# Shaping a minibinder against a DUF2487 protein

The target was a DUF2487 domain-containing protein from Bacillaceae. Its binding site ran along a short strand and a proline-containing loop, flanked by helices bearing both nonpolar and charged side chains.

Target sequence: MKWVPQDIDMYLQAKEYVDTAVLPLLPVSFDEDMKQTASMTEFITILSIQLERQLKGRLLLLPGFSYLKSVEEDKLVEHLKVWETKILQKGFKHVFYVTSDSQWKTRENDLNGPLIWLPSLPLENMDEQYKTSILEEQVKQLLNIFIQKWRENEEM

The starting design was a 71-residue helical minibinder: NPTKAERIASLLESTEIDVEAILEWGAEQLENAADNGDDDDEVEKIISFTALTIAKNLEDFLIRVREILEE

Predicted complex (target, then binder):
């Protein structure tokens, strides 16, 4: 289920079956890495939509958490914890974070929900055949990692 | 205002962190492929994607360094 009114109507009718929230982490930078953060955001957005298509019976894909990379990491973690607390209080059993920003790899222990880190690849300079093959493989890898972490996170 | 040298040093540090993360990810996917009994074609795709992603990160770094030096 996606963050659109029609899907929210379905979620409200079937809350007990939609136990997982996914929050993409979308970096924005106005420094030397501006183009790289745009590529990360594009790539993670595409993969998150495909993940939802594969698992849409159990999962609510939230709007991306957009953040400035220049903001102190501790402040970003505090903001994510507000989201996490609210999501868990709403009755979601699982909260997953999906990102290509490497700075989150050192902060995953500060969050209760699993963090999935993926390499991002700039799509704008690729052959269409190569791009399609790469995206299909990345969706497969994301799905495999998600299912593994989902099984691990179901153990309380 | 940061100097050209400081800007390049920051880019180098972030690129090293990203490349290390990609290598760790690739190694994890190869372990998962072995555990799942995936065939040689799937293993080759993981290796090729990991290598391509690293090459693109290094290319972007080199391009950005050249741009800074030419300002």
């Amino acid at each position: 289920m996606k963050w659109v009114p029609q899907d929210i109507d379905m979620y409200l009718q079937a809350k007990e079956y939609v136990d997982t929230a996914v929050l993409p982490l979308l970096p924005v930078s106005f420094d030397e890495d501006m183009k790289q953060t745009a590529s990360m955001t594009e790539f993670i957005t595409i993969l998150s939509i495909q993940l939802e298509r594969q698992l849409k019976g159990r999962l609510l894909l939230l709007p991306g958490f957009s953040y400035l990379k220049s903001v102190e990491e501790d402040k970003l973690v505090e903001h994510l914890k507000v989201w996490e607390t609210k999501i868990l209080q709403k009755g979601f059993k699982h909260v997953f974070y999906v990102t290509s920003d490497s700075q989150w790899k050192t902060r995953e222990n500060d969050l209760n929900g699993p963090l999935i880190w993926l390499p991002s690849l700039p799509l704008e300079n690729m052959d269409e055949q190569y791009k399609t093959s790469i995206l299909e493989e990345q969706v497969k890898q994301l799905l495999n990692i998600f299912i593994q972490k989902w099984r691990e996170n179901e153990e309380m | 205002n940061p100097t050209k040298a400081e800007r390049i040093a920051s880019l180098l540090e972030s690129t090293e962190i990203d490349v290390e993360a990609i290598l760790e990810w690739g190694a994890e996917q190869l372990e998962n492929a072995a555990d799942n009994g995936d065939d040689d074609d799937e293993v080759e795709k993981i290796i090729s994607f990991t290598a391509l992603t690293i090459a693109k990160n290094l290319e972007d770094f080199l391009i950005r360094v050249r741009e800074i030096l030419e300002e």

All structures and outcomes described here were computed, and none was measured in an assay. Each round applied several swaps together to the binder, always starting from the best design so far.

## The nonpolar center and its charged rim

Round 1 combined I22A in the binder's first helix with E42K and F49Y in its second. Ile22 had rested on target Pro119, Glu42 had paired with target Lys140 beside the like-charged Glu137, and Phe49 had nestled among target Pro119, Leu121, Ile134 and Gln138. Against the target, the variant was predicted to perform worse than the starting design. No reliable bound structure emerged to explain why.

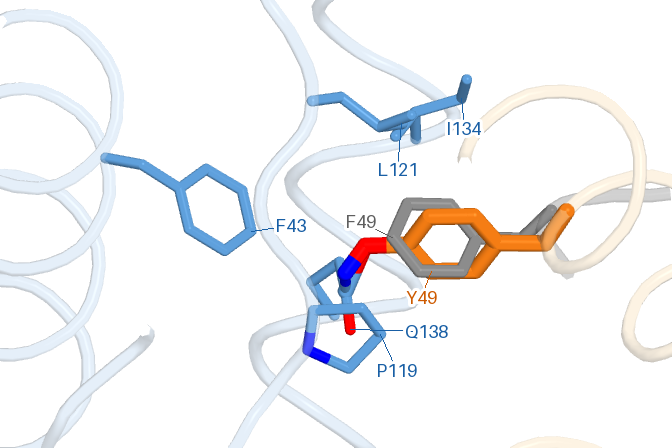
F49Y is shown among target Phe43, Pro119, Leu121, Ile134 and Gln138, with the old side chain gray, the new one orange and target residues blue. These views use one predicted model apiece and draw its polar contacts as dashes; the text goes by what most predictions agree on, which may be fewer bonds.

Round 2 tried Q29F, E42D and I68M. Besides shortening the salt-bridging Glu42, it replaced Gln29, which had grazed target Gln141 and Ile145, and Ile68, which had grazed target Glu32. Modeling suggested that the binder lost much affinity. Its placement was uncertain, although aspartate might have reached target Lys140 less easily while still repelling Glu137.

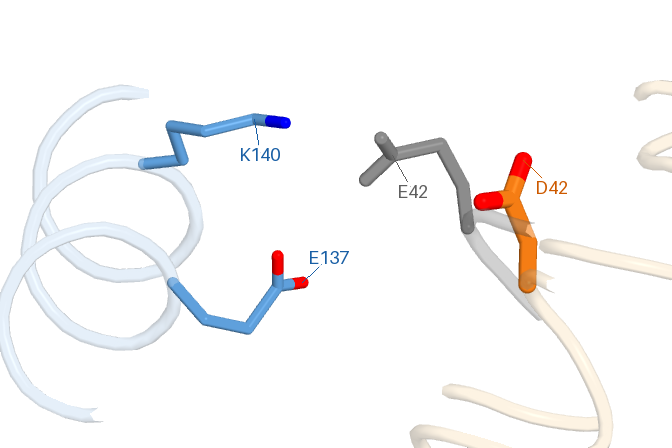
E42D is shown beside target Glu137 and Lys140.

Round 3 made R7S, D18N and A21S along the first helix. Arg7 had formed a salt bridge with target Glu32, Asp18 had hydrogen-bonded to target Gln36 and Ser102, and Ala21 had lain against target Trp117. Should these swaps be made, recognition was expected to deteriorate sharply. No dependable pose was found, but losing a charge pair and placing a hydroxyl against an aromatic ring were plausible costs.

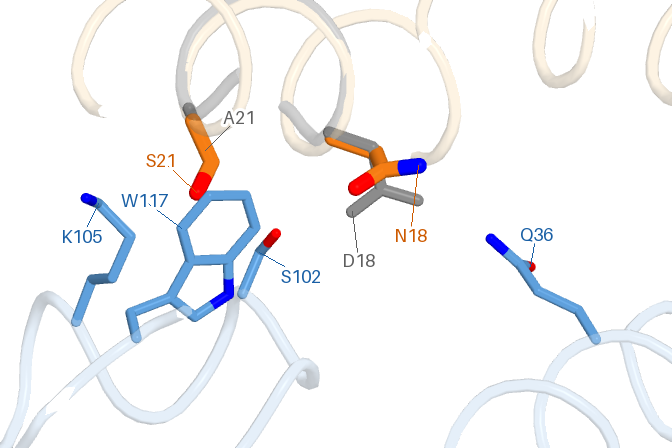
D18N and A21S are overlaid on the earlier design's pose, near target Gln36, Ser102, Lys105 and Trp117.

Round 4 joined Q29L, F49Y and R64E. Gln29 had lain at the margin near target Gln141, Phe49 had occupied the center, and Arg64 had formed a salt bridge with target Glu32. The takeaway was that predicted binding deteriorated. The complex was poorly defined, though the charge reversal could have turned attraction to target Glu32 into repulsion.

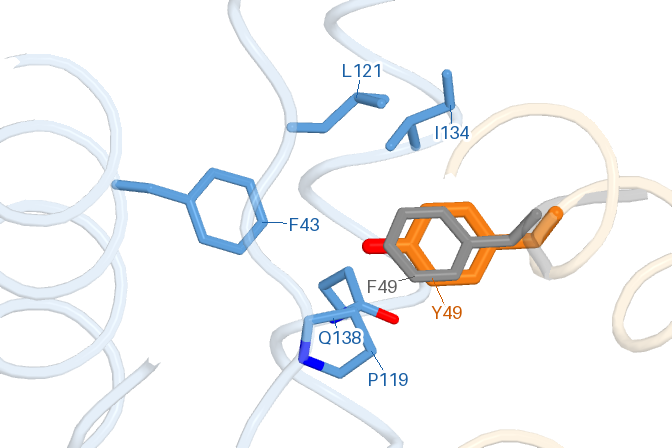
F49Y is overlaid on the earlier design's pose, among target Phe43, Pro119, Leu121, Ile134 and Gln138.

Round 5 paired F49Y with L52M. Leu52, a helical turn from Phe49, had shared its contact with target Leu121 and also touched Tyr130. The computed binding outlook was negative. Without a trustworthy pose, the effect of the added hydroxyl could not be separated from that of the more flexible methionine.

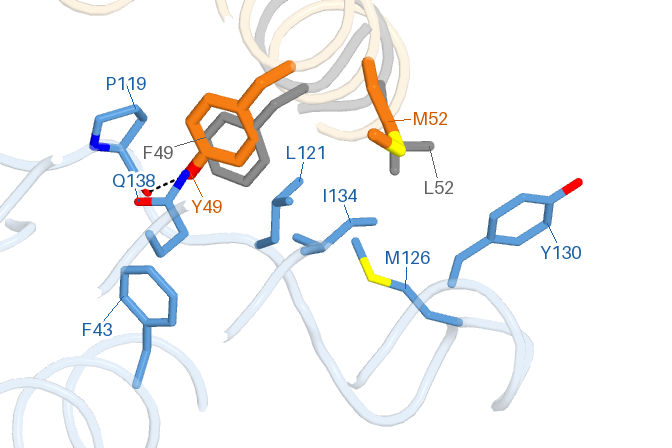
F49Y and L52M are shown with target residues including Pro119, Leu121, Tyr130 and Ile134.

Round 6 introduced I17T and K45V. Ile17 had brushed target Ser102, and Lys45 had lain against target Glu137. With these swaps in place, the target was predicted to be engaged less well than by the starting design. The binding geometry remained unsettled, but valine removed a positive charge beside an acid and generally suits helices poorly, either of which may have mattered.

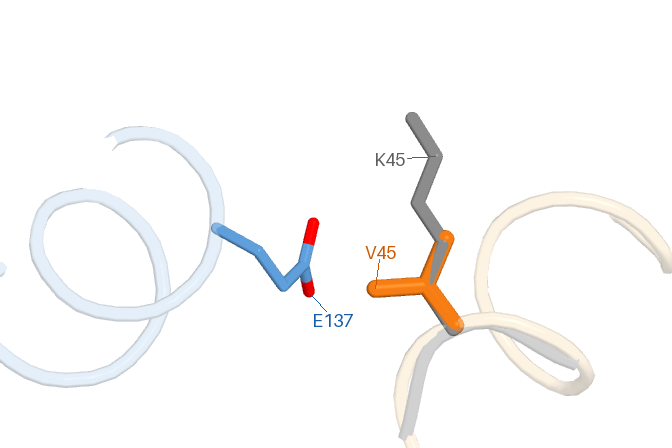
K45V is overlaid on the earlier design's pose, beside target Glu137.

## The proline loop and its surroundings

Round 7 made L11V, E42L and T53S. Leu11 had leaned on target Glu32, Glu42 had paired with target Lys140, and Thr53 had pressed on target Leu121. The variant performed worse in the predictions than the starting design. No convincing arrangement emerged, leaving the cause unresolved.

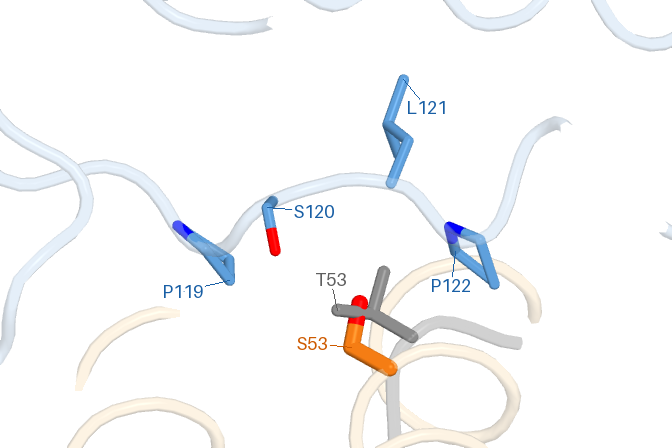
T53S is shown against target Pro119, Ser120, Leu121 and Pro122.

Round 8 combined L11K, N57S and D60Y. Leu11 had contacted target Glu32, while Asn57 and Asp60 had only skimmed target Gln36 and Pro122, respectively. Modeling suggested a large loss of affinity, and the starting design still stood. The variant could not be placed reliably, and any attraction between the new lysine and target Glu32 was apparently insufficient.

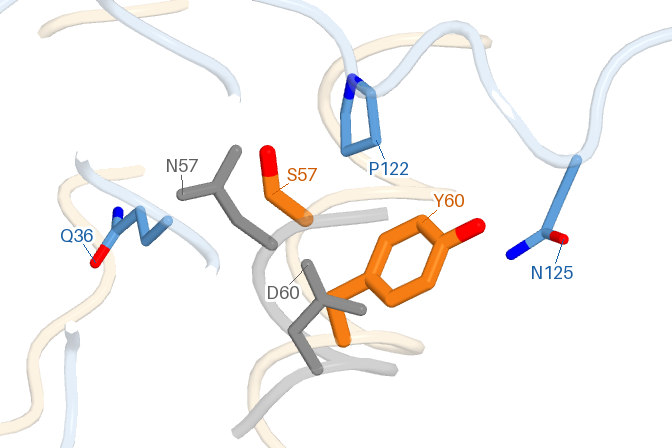
D60Y and N57S are overlaid on the earlier design's pose, near target Gln36, Pro122 and Asn125.

Round 9 paired I22A with T53A. Ile22 and Thr53, on different helices, had met target Pro119 and Leu121, respectively. Should both swaps be made, recognition was expected to improve, and both were carried forward.

Ala22 still rested on target Pro119, while Ala53 lightly touched the loop. Binder Trp25 gained a hydrogen bond to the backbone of target Trp117, and binder Phe49 reached target Phe43. Binder Thr15 bonded to target Gln36, as binder Asp18 released Gln36 and Ser102. The small, helix-favoring alanines may have let the binder settle closer around the loop. Since I22A had also appeared in round 1, it did not ensure a gain.

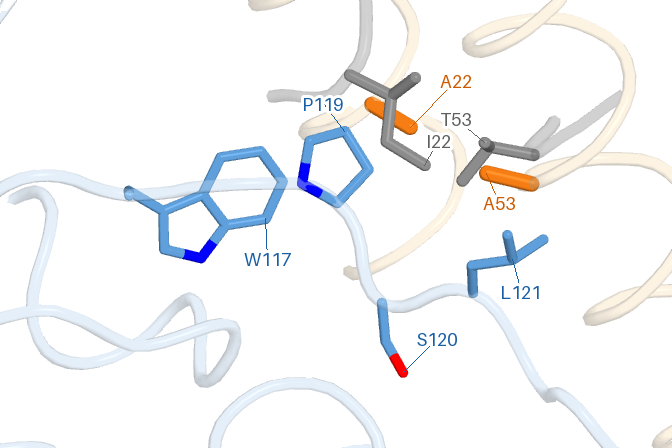
T53A and I22A are shown with target Trp117, Pro119, Ser120 and Leu121.

## The helical flank and the strand

Round 10 applied R7K, D18L and L52A to this new design. Arg7 had paired with target Glu32, Asp18 had grazed target Gln36, Met40 and Ser102, and Leu52 had fitted against target Leu121, Tyr130 and Ile134. The takeaway was a steep deterioration in predicted binding. No pose was dependable, but alanine probably covered too little of the nonpolar patch beneath Leu52.

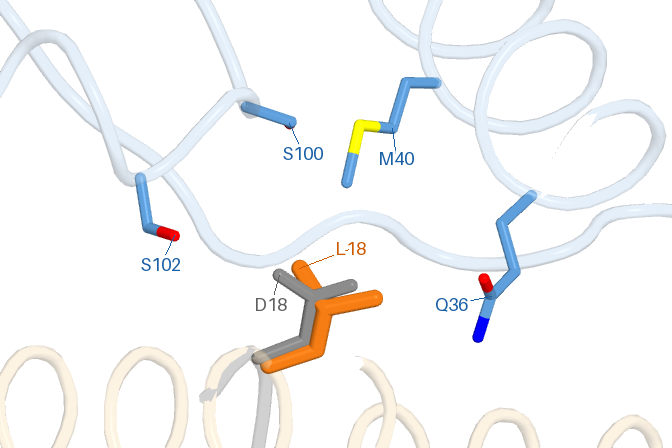
D18L is overlaid on the earlier design's pose, near target Gln36, Met40, Ser100 and Ser102.

Round 11 tried E42H, F49H and L52W. Glu42 had sat near target Glu137, while Phe49 and Leu52 had together covered target Leu121 and Ile134. The computed outlook was strongly negative relative to the best design so far. The complex was ill-defined; histidine may have been too polar for the center, or tryptophan too bulky beside it.

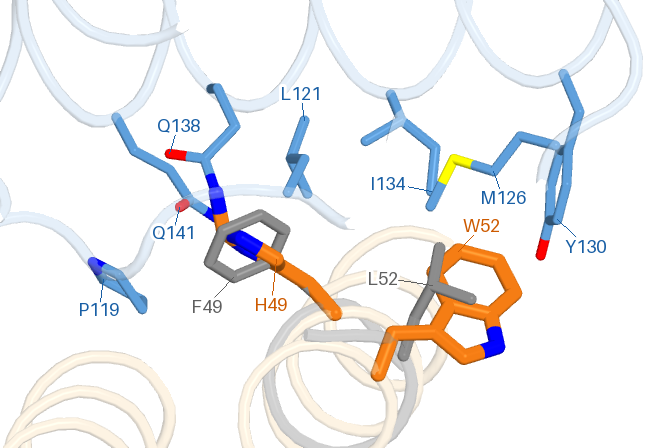
F49H and L52W are shown with target residues including Pro119, Leu121, Tyr130 and Gln138.

Round 12 paired A51L with L52M. Ala51 had made no lasting target contact, whereas Leu52 had touched target Leu121, Tyr130 and Ile134. With both swaps in place, modeled engagement was far worse than for the best design so far.

Met52 kept target Tyr130 and Ile134 but lost Leu121. Binder Ala22 left target Pro119, and binder Thr15 and Trp25 lost their hydrogen bonds, although Asp18 regained target Ser102. Methionine may have fitted poorly, consistent with round 5, or the larger Leu51 may have shifted the binder's helices.

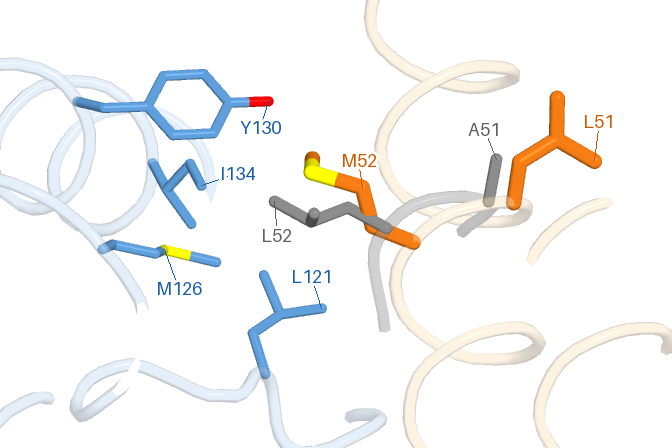
L52M and A51L are shown with target Leu121, Met126, Tyr130 and Ile134.

Round 13 made I17F, A21S and I68Y. Ile17 and Ile68 had brushed target Ser102 and Glu32, respectively, and Ala21 had rested on target Trp117. The variant was predicted to perform far worse than the best design so far, and gave no reliable pose. As in round 3, serine may have suited the tryptophan surface poorly, although the added rings could also have been responsible.

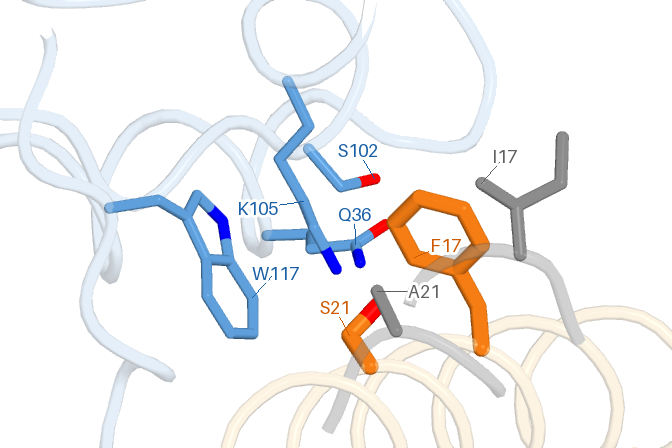
A21S and I17F are shown near target Gln36, Ser102, Lys105 and Trp117.

## The loop backbone and neighboring polar groups

Round 14 introduced F49Y, K56Y and N57Y. Phe49 had filled the center, and Lys56 had lain along target Leu121, Pro122 and Met126 while bonding to the Glu124 backbone. Asn57 had touched target Pro122 and bonded to the Ser120 backbone. Modeling suggested that the binder gained affinity, and all three swaps were kept.

Tyr49 retained most of the central packing and hydrogen-bonded to the backbone of target Pro119. Tyr56 rested on target Pro122, Tyr57 preserved the bond to target Ser120, and binder Asp18 recovered its original partners, while the Thr15 and Trp25 bonds disappeared. Tyrosine plausibly suited this loop because its ring can cover proline while its hydroxyl can reach exposed backbone. Given rounds 1, 4 and 5, however, any benefit of F49Y may have depended on the earlier alanines or the accompanying tyrosines.

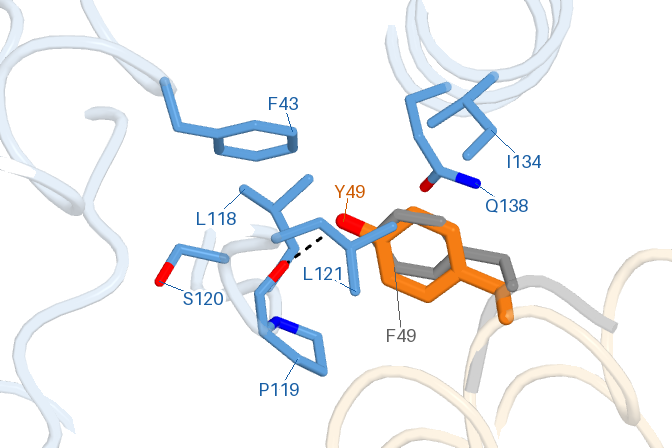
F49Y is shown with target residues including Phe43, Pro119, Ser120 and Leu121.

Round 15 combined S10R, E42K and I63D. Ser10 and Ile63 had lacked persistent target contacts, and Glu42 had remained near the like-charged target Glu137. Should these swaps be made, recognition was expected to improve, so the variant became the best design so far.

Lys42 only brushed target Glu137 and Gln141, and Arg10 and Asp63 made no stable contact. Binder Tyr56 gained packing against target Gln36 and Ser39 and a hydrogen bond to the latter, while binder Asp18 released Gln36. Relief of charge repulsion was a plausible contributor, although removing this acid had not sufficed in rounds 1, 7 or 11.

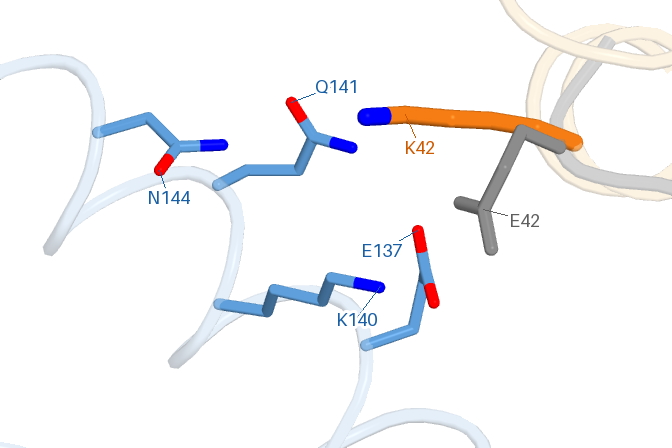
E42K is shown near target Glu137, Lys140, Gln141 and Asn144.

Round 16 paired Y49R with L52F. Tyr49 had touched target Phe43, Pro119, Leu121, Ile134 and Gln138, and Leu52 had rested on target Tyr130. The takeaway was that predicted binding deteriorated greatly, and neither swap was kept.

Arg49 preserved the backbone bond to target Pro119 and bonded to Gln138, but lost Phe43 and Ile134. Phe52 spread across more of the target, while binder Tyr56 lost its packing on target Gln36 and Ser39. Burying a charge, or wedging a larger ring beside it, probably cost more than the added contacts returned.

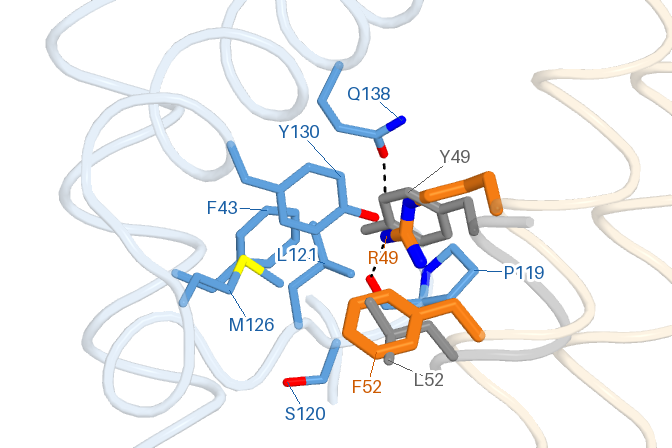
Y49R and L52F are shown with target residues including Phe43, Pro119, Tyr130 and Gln138.

## The interface as a whole

The best design overall came from round 15 and carried S10R, I22A, E42K, F49Y, T53A, K56Y, N57Y and I63D. It was predicted to bind far better than the starting design, with a confidently modeled interface.

Final sequence: NPTKAERIARLLESTEIDVEAALEWGAEQLENAADNGDDDDKVEKIISYTALAIAYYLEDFLDRVREILEE

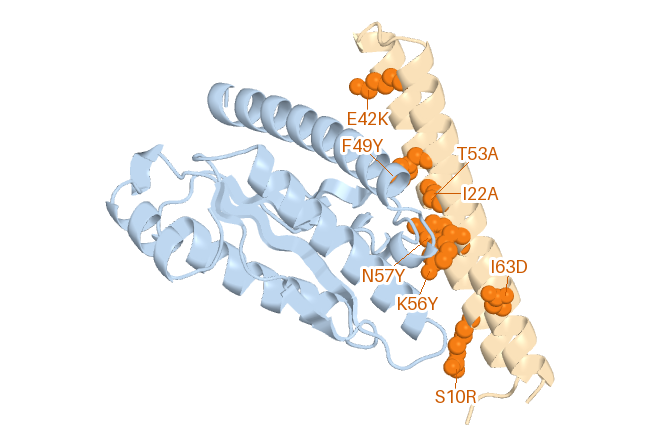
The final complex is shown with the target pale blue, the binder pale orange and side chains that differ from the start as orange spheres.

The predictions favored a binder that enclosed the target loop from Pro119 to Pro122 with small and aromatic side chains, although no swap was tested alone. On the binder, this meant alanine at positions 22 and 53, tyrosine at 49, 56 and 57 for packing and hydrogen bonds, and leucine at 52 against target Tyr130. Binder Ala21 and Trp25 covered the target strand at Trp117. At the rim, binder Arg7 and Lys45 paired with target Glu32 and Glu137, binder Asp18 bonded to target Ser102, and lysine replaced the acid at binder position 42.

The predictions disfavored combinations that put histidine or arginine at binder position 49, replaced Leu52, placed serine at 21, or removed the positive charges facing the target's glutamates.